# Side-chain requirements of a nanobody designed against Enterococcus HigA

The target was a HigA family addiction module antitoxin from Enterococcus, possibly a single domain of the protein. Its site consisted of helices and adjoining loops, where hydrophobic side chains lay beside several glutamates and an arginine. All structures and effects on binding described here were computed predictions rather than measurements.

Target sequence: MANKNGYDIEMSYVVAPGETLKEVAEELGLSHKDLAERLGITPKTISKIVNGTAPITPETALKLERVLGISSNFWNQLELNYRENLTEARVLQGTYSK

Starting nanobody: QWQLVESGGGLVQAGGSLRLSCTASGFTISNKIMGWYRQTAGNEREWVAFIYSSGRTDYADSVKGRFTISRDNAKNTVYLQMNSLKPEDTAVYYCATRARDPDDPDAVRSYWGQGTPVTVSS

The predicted pose of the binder on its target:
Amino acid sequence: MANKNGYDIEMSYVVAPGETLKEVAEELGLSHKDLAERLGITPKTISKIVNGTAPITPETALKLERVLGISSNFWNQLELNYRENLTEARVLQGTYSK
Amino acid sequence: QWQLVESGGGLVQAGGSLRLSCTASGFTISNKIMGWYRQTAGNEREWVAFIYSSGRTDYADSVKGRFTISRDNAKNTVYLQMNSLKPEDTAVYYCATRARDPDDPDAVRSYWGQGTPVTVSS
């Protein structure tokens, strides 16, 4: 949990859904290229999701369910929780105007 | 062959605790994402928790702060510590993992235990 002293320590607890995607892909032995091919999206988009600069959209969550066997609801819940945690962390750190 | 066997389920009063175990045979859990799911009558199985090979964990919102997933790689066993149990936690609990199908590497296959029933009485 972030606190008002301005440290970024609590930001390490805000894990992007793409970190989970990376771990699932590693478990299954799928490279970013393999995953991109199966999902029908670019390897660049996979990399953006993994590093947290692009979200897992509901459309992508459905594709992940088909390809990885993990329900789209799981992916959507991770994304929602991530966005909520990011907003809370920004408020606690005193981020102004965005 | 890969097998998962759950144990530790039972009848417990609301507010109580149980610890579930899931022992794997035929494969090593250390490089797998291991999961717990639960199912009530007439419903689809609901994801409860994952533990990743890194040791990181994720929980469904309904169980955060009450349930803890852990693993002992030396015993090839995954645990679910369930505290502050509620009647809504009543379900059959399943341990699960996934792998690429050895006969079709483009497909992912899920492996499930037989389940262990948990009843939480009010």
């Amino acid at each position: 949990m972030a606190n008002k002293n301005g440290y970024d320590i609590e930001m390490s607890y805000v894990v992007a859904p793409g970190e989970t995607l990376k771990e699932v892909a590693e478990e299954l032995g799928l490279s970013h290229k393999d995953l991109a091919e199966r999902l029908g999206i670019t390897p660049k988009t996979i990399s953006k999701i993994v590093n947290g600069t692009a979200p897992i959209t509901p459309e992508t969550a459905l594709k992940l369910e088909r390809v990885l066997g993990i329900s789209s609801n799981f992916w959507n819940q991770l994304e929602l929780n991530y966005r909520e945690n990011l907003t809370e962390a920004r408020v606690l750190q005193g981020t102004y105007s965005k | 062959q890969w097998q998962l066997v759950e144990s530790g389920g039972g009848l417990v009063q609301a507010g109580g605790s149980l610890r579930l175990s899931c022992t794997a045979s035929g494969f090593t859990i250390s490089n797998k994402i291991m999961g717990w799911y639960r199912q009530t009558a007439g419903n689809e199985r609901e994801w409860v928790a994952f533990i990743y090979s890194s040791g990181r964990t994720d929980y469904a919102d309904s169980v955060k702060g009450r349930f803890t997933i852990s693993r002992d790689n030396a015993k090839n066993t995954v645990y679910l510590q369930m505290n502050s149990l509620k009647p809504e936690d009543t379900a059959v609990y399943y341990c699960a993992t996934r792998a690429r199908d050895p006969d079709d590497p483009d497909a992912v296959r899920s492996y499930w235990g037989q389940g262990t029933p948990v009843t939480v009485s009010s």

Residues were numbered sequentially along each chain. Initially, the binder's CDR1 and CDR2 met the target helix bearing T20, E23 and E27, its CDR3 reached target L28, R38 and I70, and its framework lay against target F74, Q77 and N81. Each candidate was made from, and compared with, the best design so far, termed the parent sequence.

## 1. K32Y/A107Y

Binder K32 in CDR1 grazed target E27, and A107 in CDR3 grazed target R38. Taken together, the changes were predicted to disfavor binding strongly. No reliable pose emerged; the tyrosines may have been too bulky, but such marginal contacts explained little.

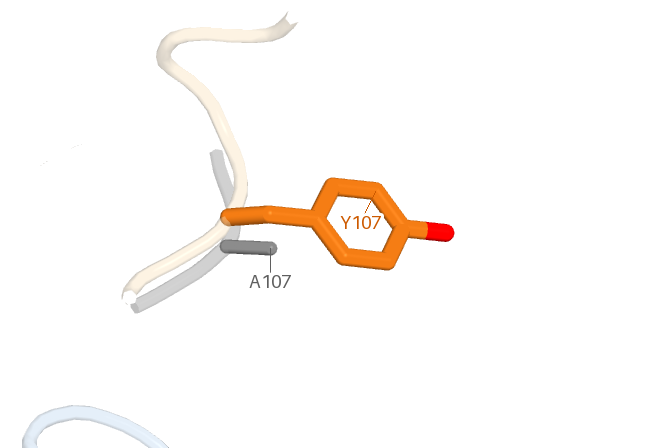
A107Y laid onto the parent pose, with the old side chain gray and the new one orange; target residues, elsewhere blue, are too distant to appear. The close-ups each come from a single predicted structure, whose polar contacts are dashed; the description keeps to bonds found in a majority of the models.

## 2. Y52L/V108I

In CDR2, Y52 rested against target T20 and E23, while V108 in CDR3 skimmed target L28, V67 and L68. In terms of predicted binding, this candidate was a large step backward from the parent sequence. It could not be placed with confidence, leaving unclear whether the lost ring or the larger CDR3 side chain was responsible.

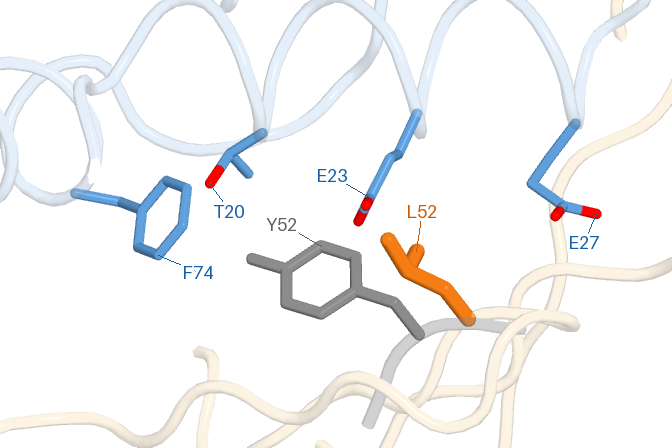
Y52L beside target T20, E23, E27 and F74.

## 3. N31Y/R98D/V108L

R98 in CDR3 formed a salt bridge with target E27 and lay against I70. Binder N31 made only glancing contact with target E27, as did binder V108 with target L28, V67 and L68. With these changes, the binder was expected to bind far less tightly. Its pose was uncertain, but aspartate near target E27 could have turned attraction into repulsion.

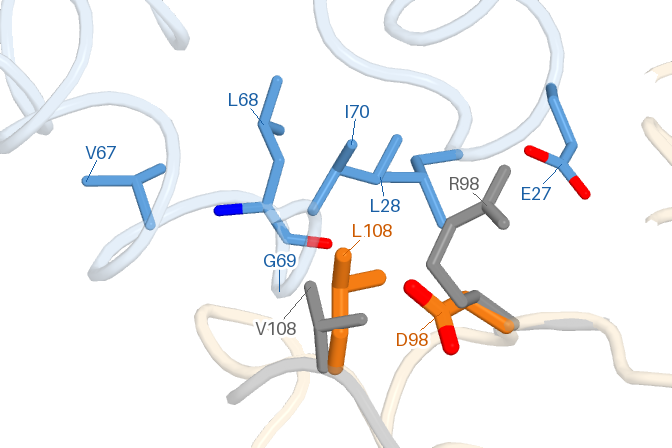
R98D and V108L on the parent pose, with target E27, L28, V67, L68 and I70.

## 4. N31S/I33F/Y52E

In CDR1, N31 lay at the fringe of target E27, while I33 contacted target E23, V24 and E27 and made a backbone hydrogen bond to the last. Binder Y52 covered target T20 and E23. Following these changes, the target was predicted to be bound much worse than by the parent sequence. No dependable complex resulted; crowding by phenylalanine and repulsion between glutamates were both plausible causes.

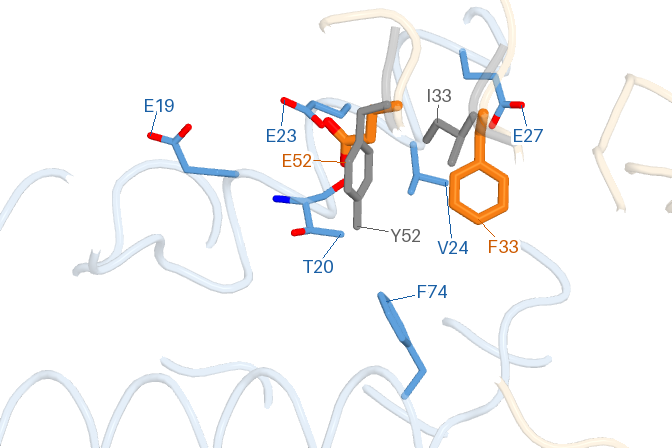
I33F and Y52E on the parent pose, with target T20, E23, V24 and E27.

## 5. Y52Q/P105Y

Binder Y52 leaned on target T20 and E23, and the backbone of P105 in CDR3 hydrogen-bonded to target R38. When introduced into this binder, the pair severely impaired modelled binding. The new contacts could not be established. Removing proline may have loosened the loop, while glutamine offered less nonpolar surface than tyrosine.

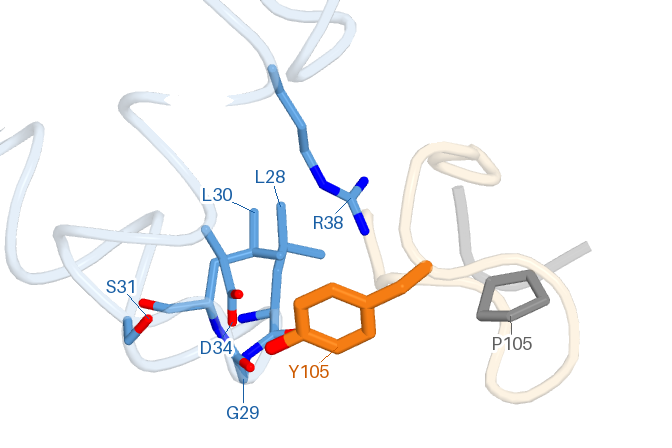
P105Y on the parent pose, with target L28, L30, D34 and R38.

## 6. R56D/D106K

R56 in CDR2 touched target V15, hydrogen-bonded to T20 and formed a salt bridge with E23. D106 in CDR3 held target R38 through a salt bridge and a backbone hydrogen bond. Together, these charge reversals appeared in the prediction to disfavor binding greatly. Although no pose was trustworthy, each would probably have placed like charges where opposite ones had paired.

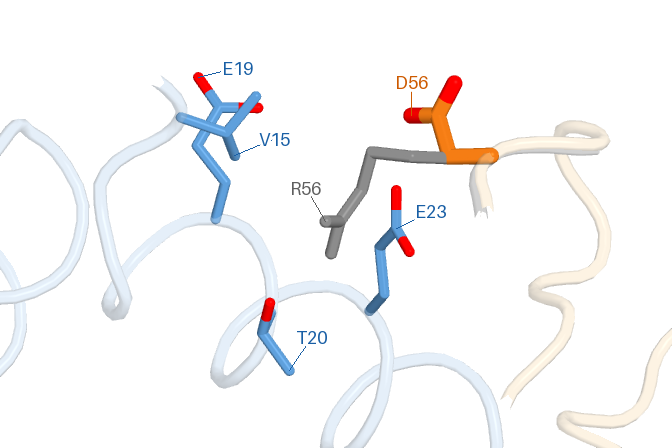
R56D on the parent pose, with target V15, E19, T20 and E23.

## 7. F50L

F50 in CDR2 sat against the hydrophobic target residues I70 and F74. For computed binding, F50L was a step backward from the parent sequence. The leucine's contacts remained uncertain, but this isolated change suggested that a flat aromatic ring covered the patch better than a smaller, branched side chain.

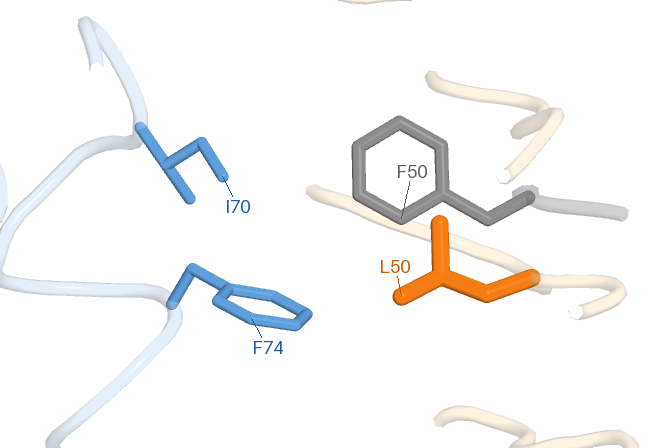
F50L beside target I70 and F74.

## 8. R98N

Binder R98 paired with target E27 and lay along I70. With R98N, the binder was expected to bind much less tightly. No convincing pose was found. Asparagine, being short and neutral, may have surrendered the salt bridge without reaching far enough to preserve the packing.

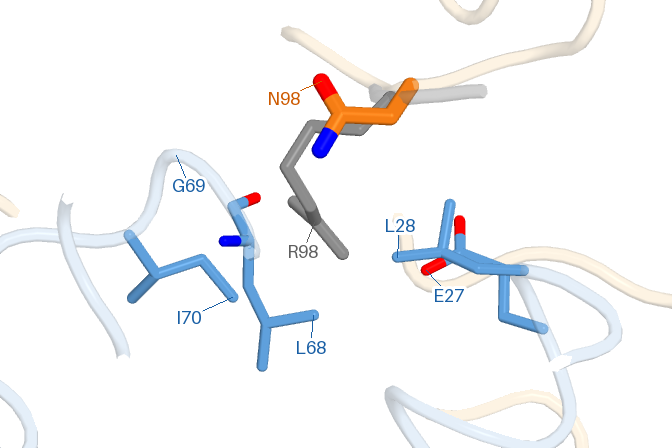
R98N on the parent pose, with target E27, G69 and I70.

## 9. Y52A/R56E/R98K

Binder Y52 and R56 both engaged target T20 and E23, while binder R98 spanned target E27 and I70. After these changes, the target was predicted to be bound far worse than by the parent sequence. The arrangement was unresolved. Lost aromatic packing or a glutamate facing target E23 could have accounted for the result, so the charge-preserving lysine could not be judged separately.

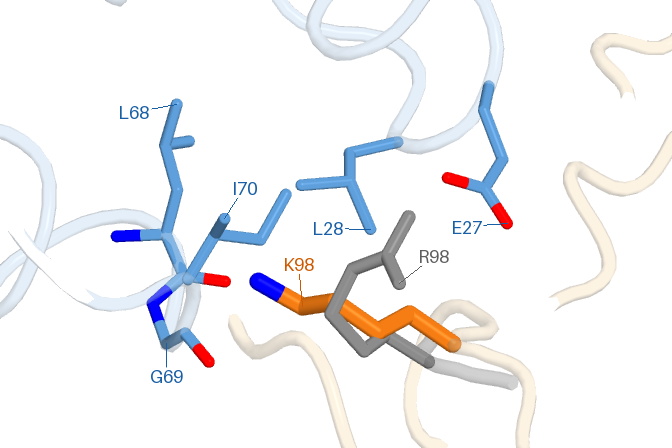
R98K on the parent pose, with target E27, L28 and I70.

## 10. R98Q

This change again removed the CDR3 arginine that bridged to target E27 and touched I70. When introduced into the binder, R98Q improved predicted binding, and the candidate became the parent sequence.

Binder Q98 kept the contact with target I70 without the salt bridge. Elsewhere, framework W47 gained contact with target Q77, and binder R56 lost contact with target V15. Positive charge was therefore apparently dispensable here. Glutamine carries the same amide as asparagine on a chain one methylene longer, which suggested that reach distinguished the two.

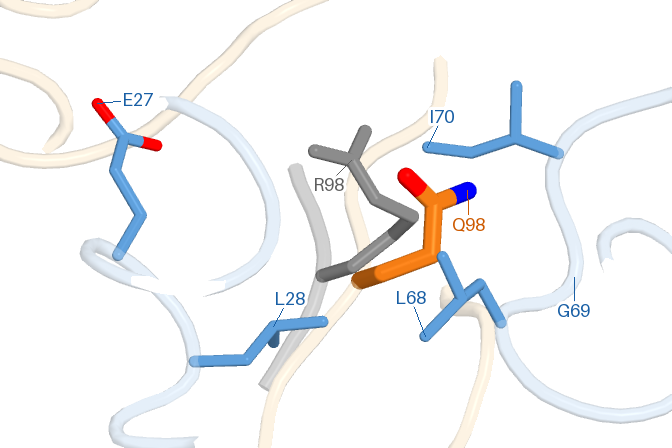
R98Q beside target E27, L28, L68, G69 and I70.

## 11. I33N/F50I/R100Y

Binder I33 contacted target V24 and E27, and binder F50 contacted target I70 and F74. R100 in CDR3 hydrogen-bonded to the target backbone at L28 and G29 and lay against L28 and L30, though near the like-charged R38. As a set, the changes were predicted to disfavor binding strongly. No reliable pose remained; reduced packing and lost hydrogen bonds may have outweighed any relief of repulsion.

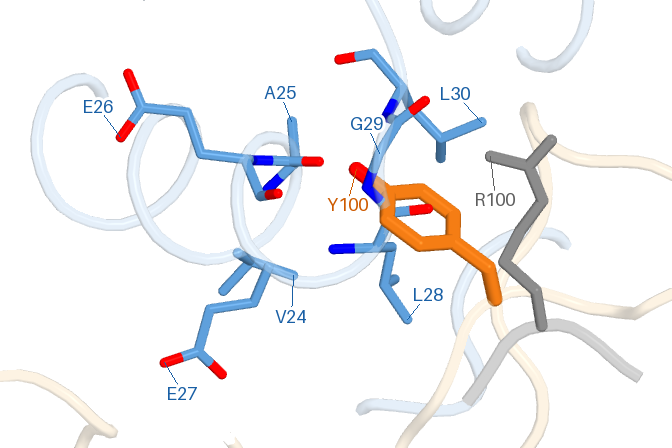
R100Y on the parent pose, with target E27, L28, G29 and L30.

## 12. F50L/R56Q/D106Y

Binder F50 covered target I70 and F74, binder R56 bonded to target T20 and E23, and the backbone of binder D106 bonded to target R38. In modelled binding, this candidate fell far behind the parent sequence. Its contacts were indeterminate, but F50L had already been unfavorable alone, and losing the salt bridge to target E23 probably added to the cost.

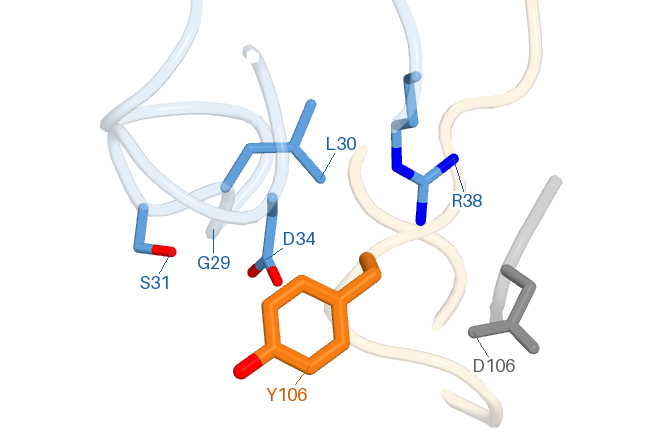
D106Y on the parent pose, with target L30, D34 and R38.

## 13. N31G/S53G/Q98N

Binder N31 brushed target E27, to which S53 in CDR2 hydrogen-bonded through both backbone and side chain. Binder Q98 rested on target I70. With these changes, the binder was expected to bind far more weakly. It had no well-defined placement. The shortened amide at position 98 was a likely contributor, given candidate 8, although the glycines were not tested separately.

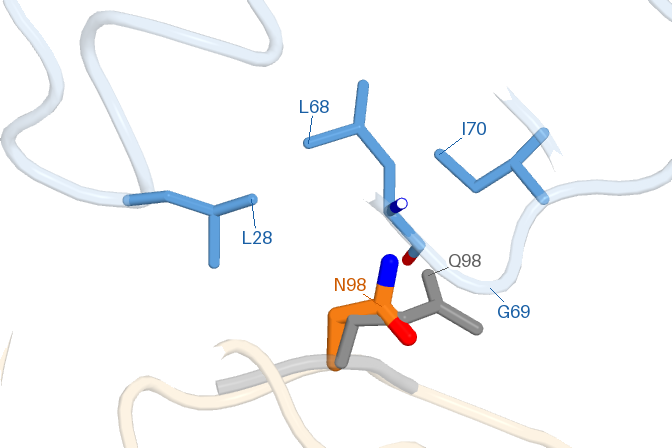
Q98N on the parent pose, with target L28, L68, G69 and I70.

## 14. K32A/F50W/Q98L

Binder K32 scarcely reached target E27, binder F50 met target I70 and F74, and binder Q98 also met target I70. Following these changes, the target was predicted to be bound much less well than by the parent sequence. The pose was too uncertain to interpret. Tryptophan may have been oversized, or leucine may have lacked a useful polar tip.

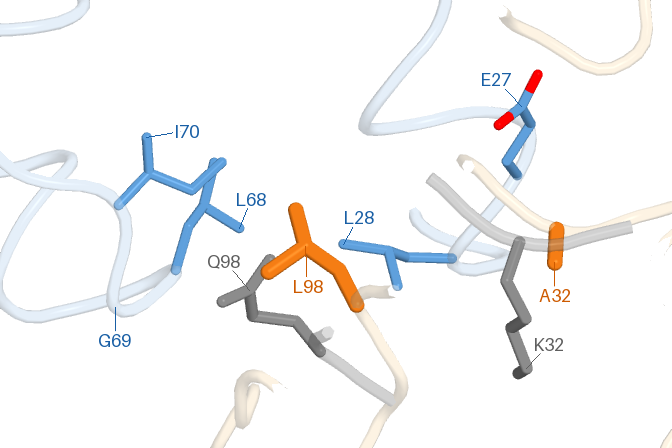
Q98L and K32A with target E27, L28, G69 and I70.

## 15. Y52L/S53G/V108I

Binder Y52 lay on target T20 and E23, binder S53 hydrogen-bonded to target E27, and binder V108 now pressed against target L28 and L68. Introduced together, the changes improved computed binding, and all were carried forward.

Binder L52 touched target E23, binder G53 retained the backbone bond to target E27, and binder I108 contacted target L28, L30 and L68. Framework W47 gained a backbone hydrogen bond to target N73 and packing against L78, while binder F50 shifted from target I70 to T20. Binder I33 lost its packing against target E27, and binder D61 its backbone bond to target Q77.

Y52L/V108I had fared very poorly in candidate 2, so its effect evidently depended on context. Glycine may have let CDR2 settle around the leucine, or Q98 may have altered the binder's seating; these possibilities were not separated.

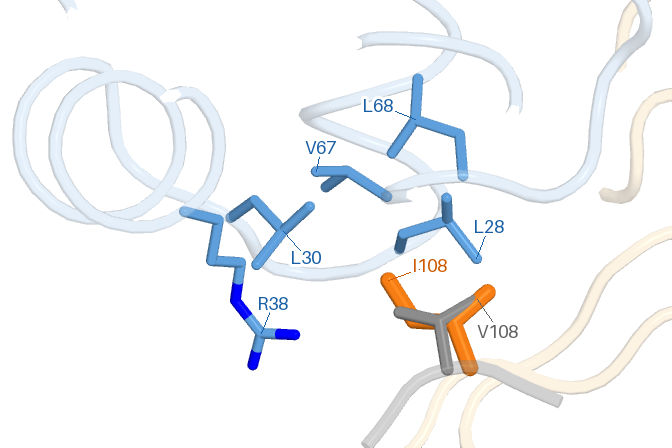
V108I beside target L28, L30, R38, V67 and L68.

## 16. D58T/A99R

D58 in CDR2 lay against target L78, and A99 in CDR3 grazed target L28. Taken together, the changes were predicted to favor binding, and this candidate became the parent sequence.

Binder T58 contacted target F74, Q77 and L78, whereas binder R99 still only skimmed target L28. Binder K32 gained a salt bridge and packing with target E27, which binder I33 also packed against again. Binder W47 lost its recent contacts with target N73 and L78, as did binder F50 with target T20. Neutral, methyl-bearing threonine plausibly suited this largely hydrophobic patch better than aspartate. However, both changes also made the binder more positive opposite an acidic helix, and neither could be credited alone.

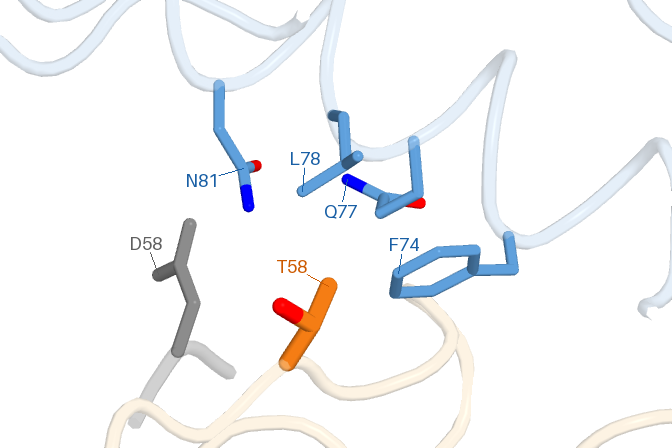
D58T beside target F74, Q77, L78 and N81.

## 17. L52A/S54Y/I108V

Binder L52 touched target T20 and E23, S54 in CDR2 bonded to target E23 through backbone and hydroxyl, and binder I108 touched target L68. In terms of predicted binding, the candidate was a large step backward from the parent sequence. No secure pose was obtained. Trimming the aliphatic side chains may have weakened packing, and tyrosine probably could not reproduce serine's close-range hydrogen bond.

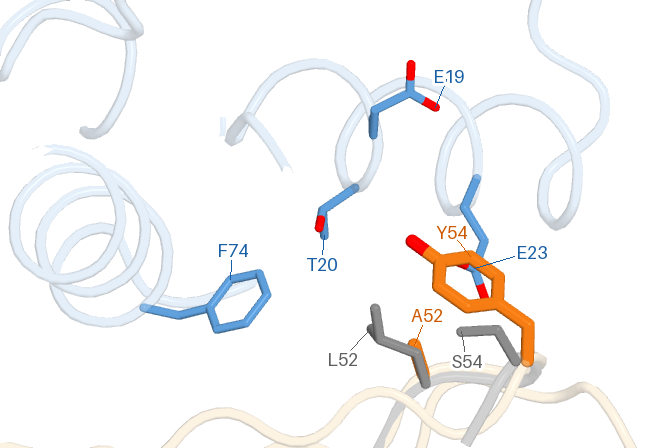
S54Y and L52A on the parent pose, with target E19, T20, E23 and F74.

## The resulting design and the target's preferences

Candidate 16 was the best overall, carrying Y52L/S53G/D58T/R98Q/A99R/V108I. Its interface was modelled with confidence, and its predicted binding was far better than that of the starting nanobody.

Final sequence: QWQLVESGGGLVQAGGSLRLSCTASGFTISNKIMGWYRQTAGNEREWVAFILGSGRTTYADSVKGRFTISRDNAKNTVYLQMNSLKPEDTAVYYCATQRRDPDDPDAIRSYWGQGTPVTVSS

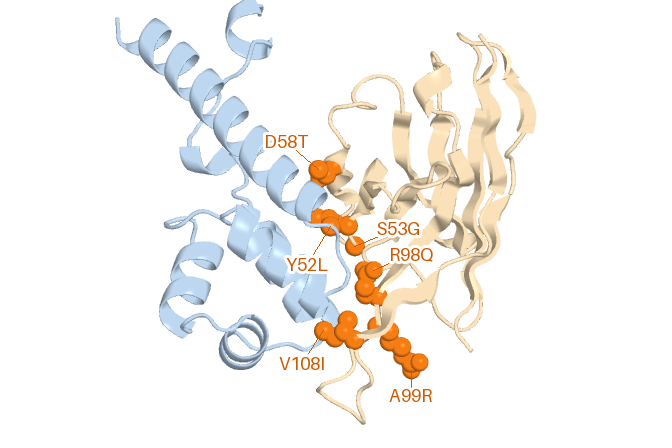
The final complex, with the target pale blue, the binder pale orange and the side chains that differ from the start as orange spheres.

Along the target's acidic helix, the predictions favored hydrogen-bond donors and positive charge: binder S54 and R56 at target E23, and binder K32 and the I33 backbone at target E27. Leucine at binder position 52 and isoleucine at 108, the latter against target L68, were favored only in the company of G53 and Q98.

Across the target surface around I70, F74 and L78, the favored design presented aromatic W47 and F50 and small, neutral T58. The clearest single-position preference was for glutamine at binder position 98, which in the final model lay against target I70 and hydrogen-bonded to the G69 backbone. At the margins, binder R100 and the P105 backbone bonded to target G29 and R38, and framework Y37, D61 and K64 to target S71, Q77 and N81, respectively.

The predictions argued against leucine at binder position 50 and asparagine at 98. Less directly, since the evidence came from combined changes, they disfavored acidic residues facing target E23 or E27 and bulky aromatic replacements in the contacting loops.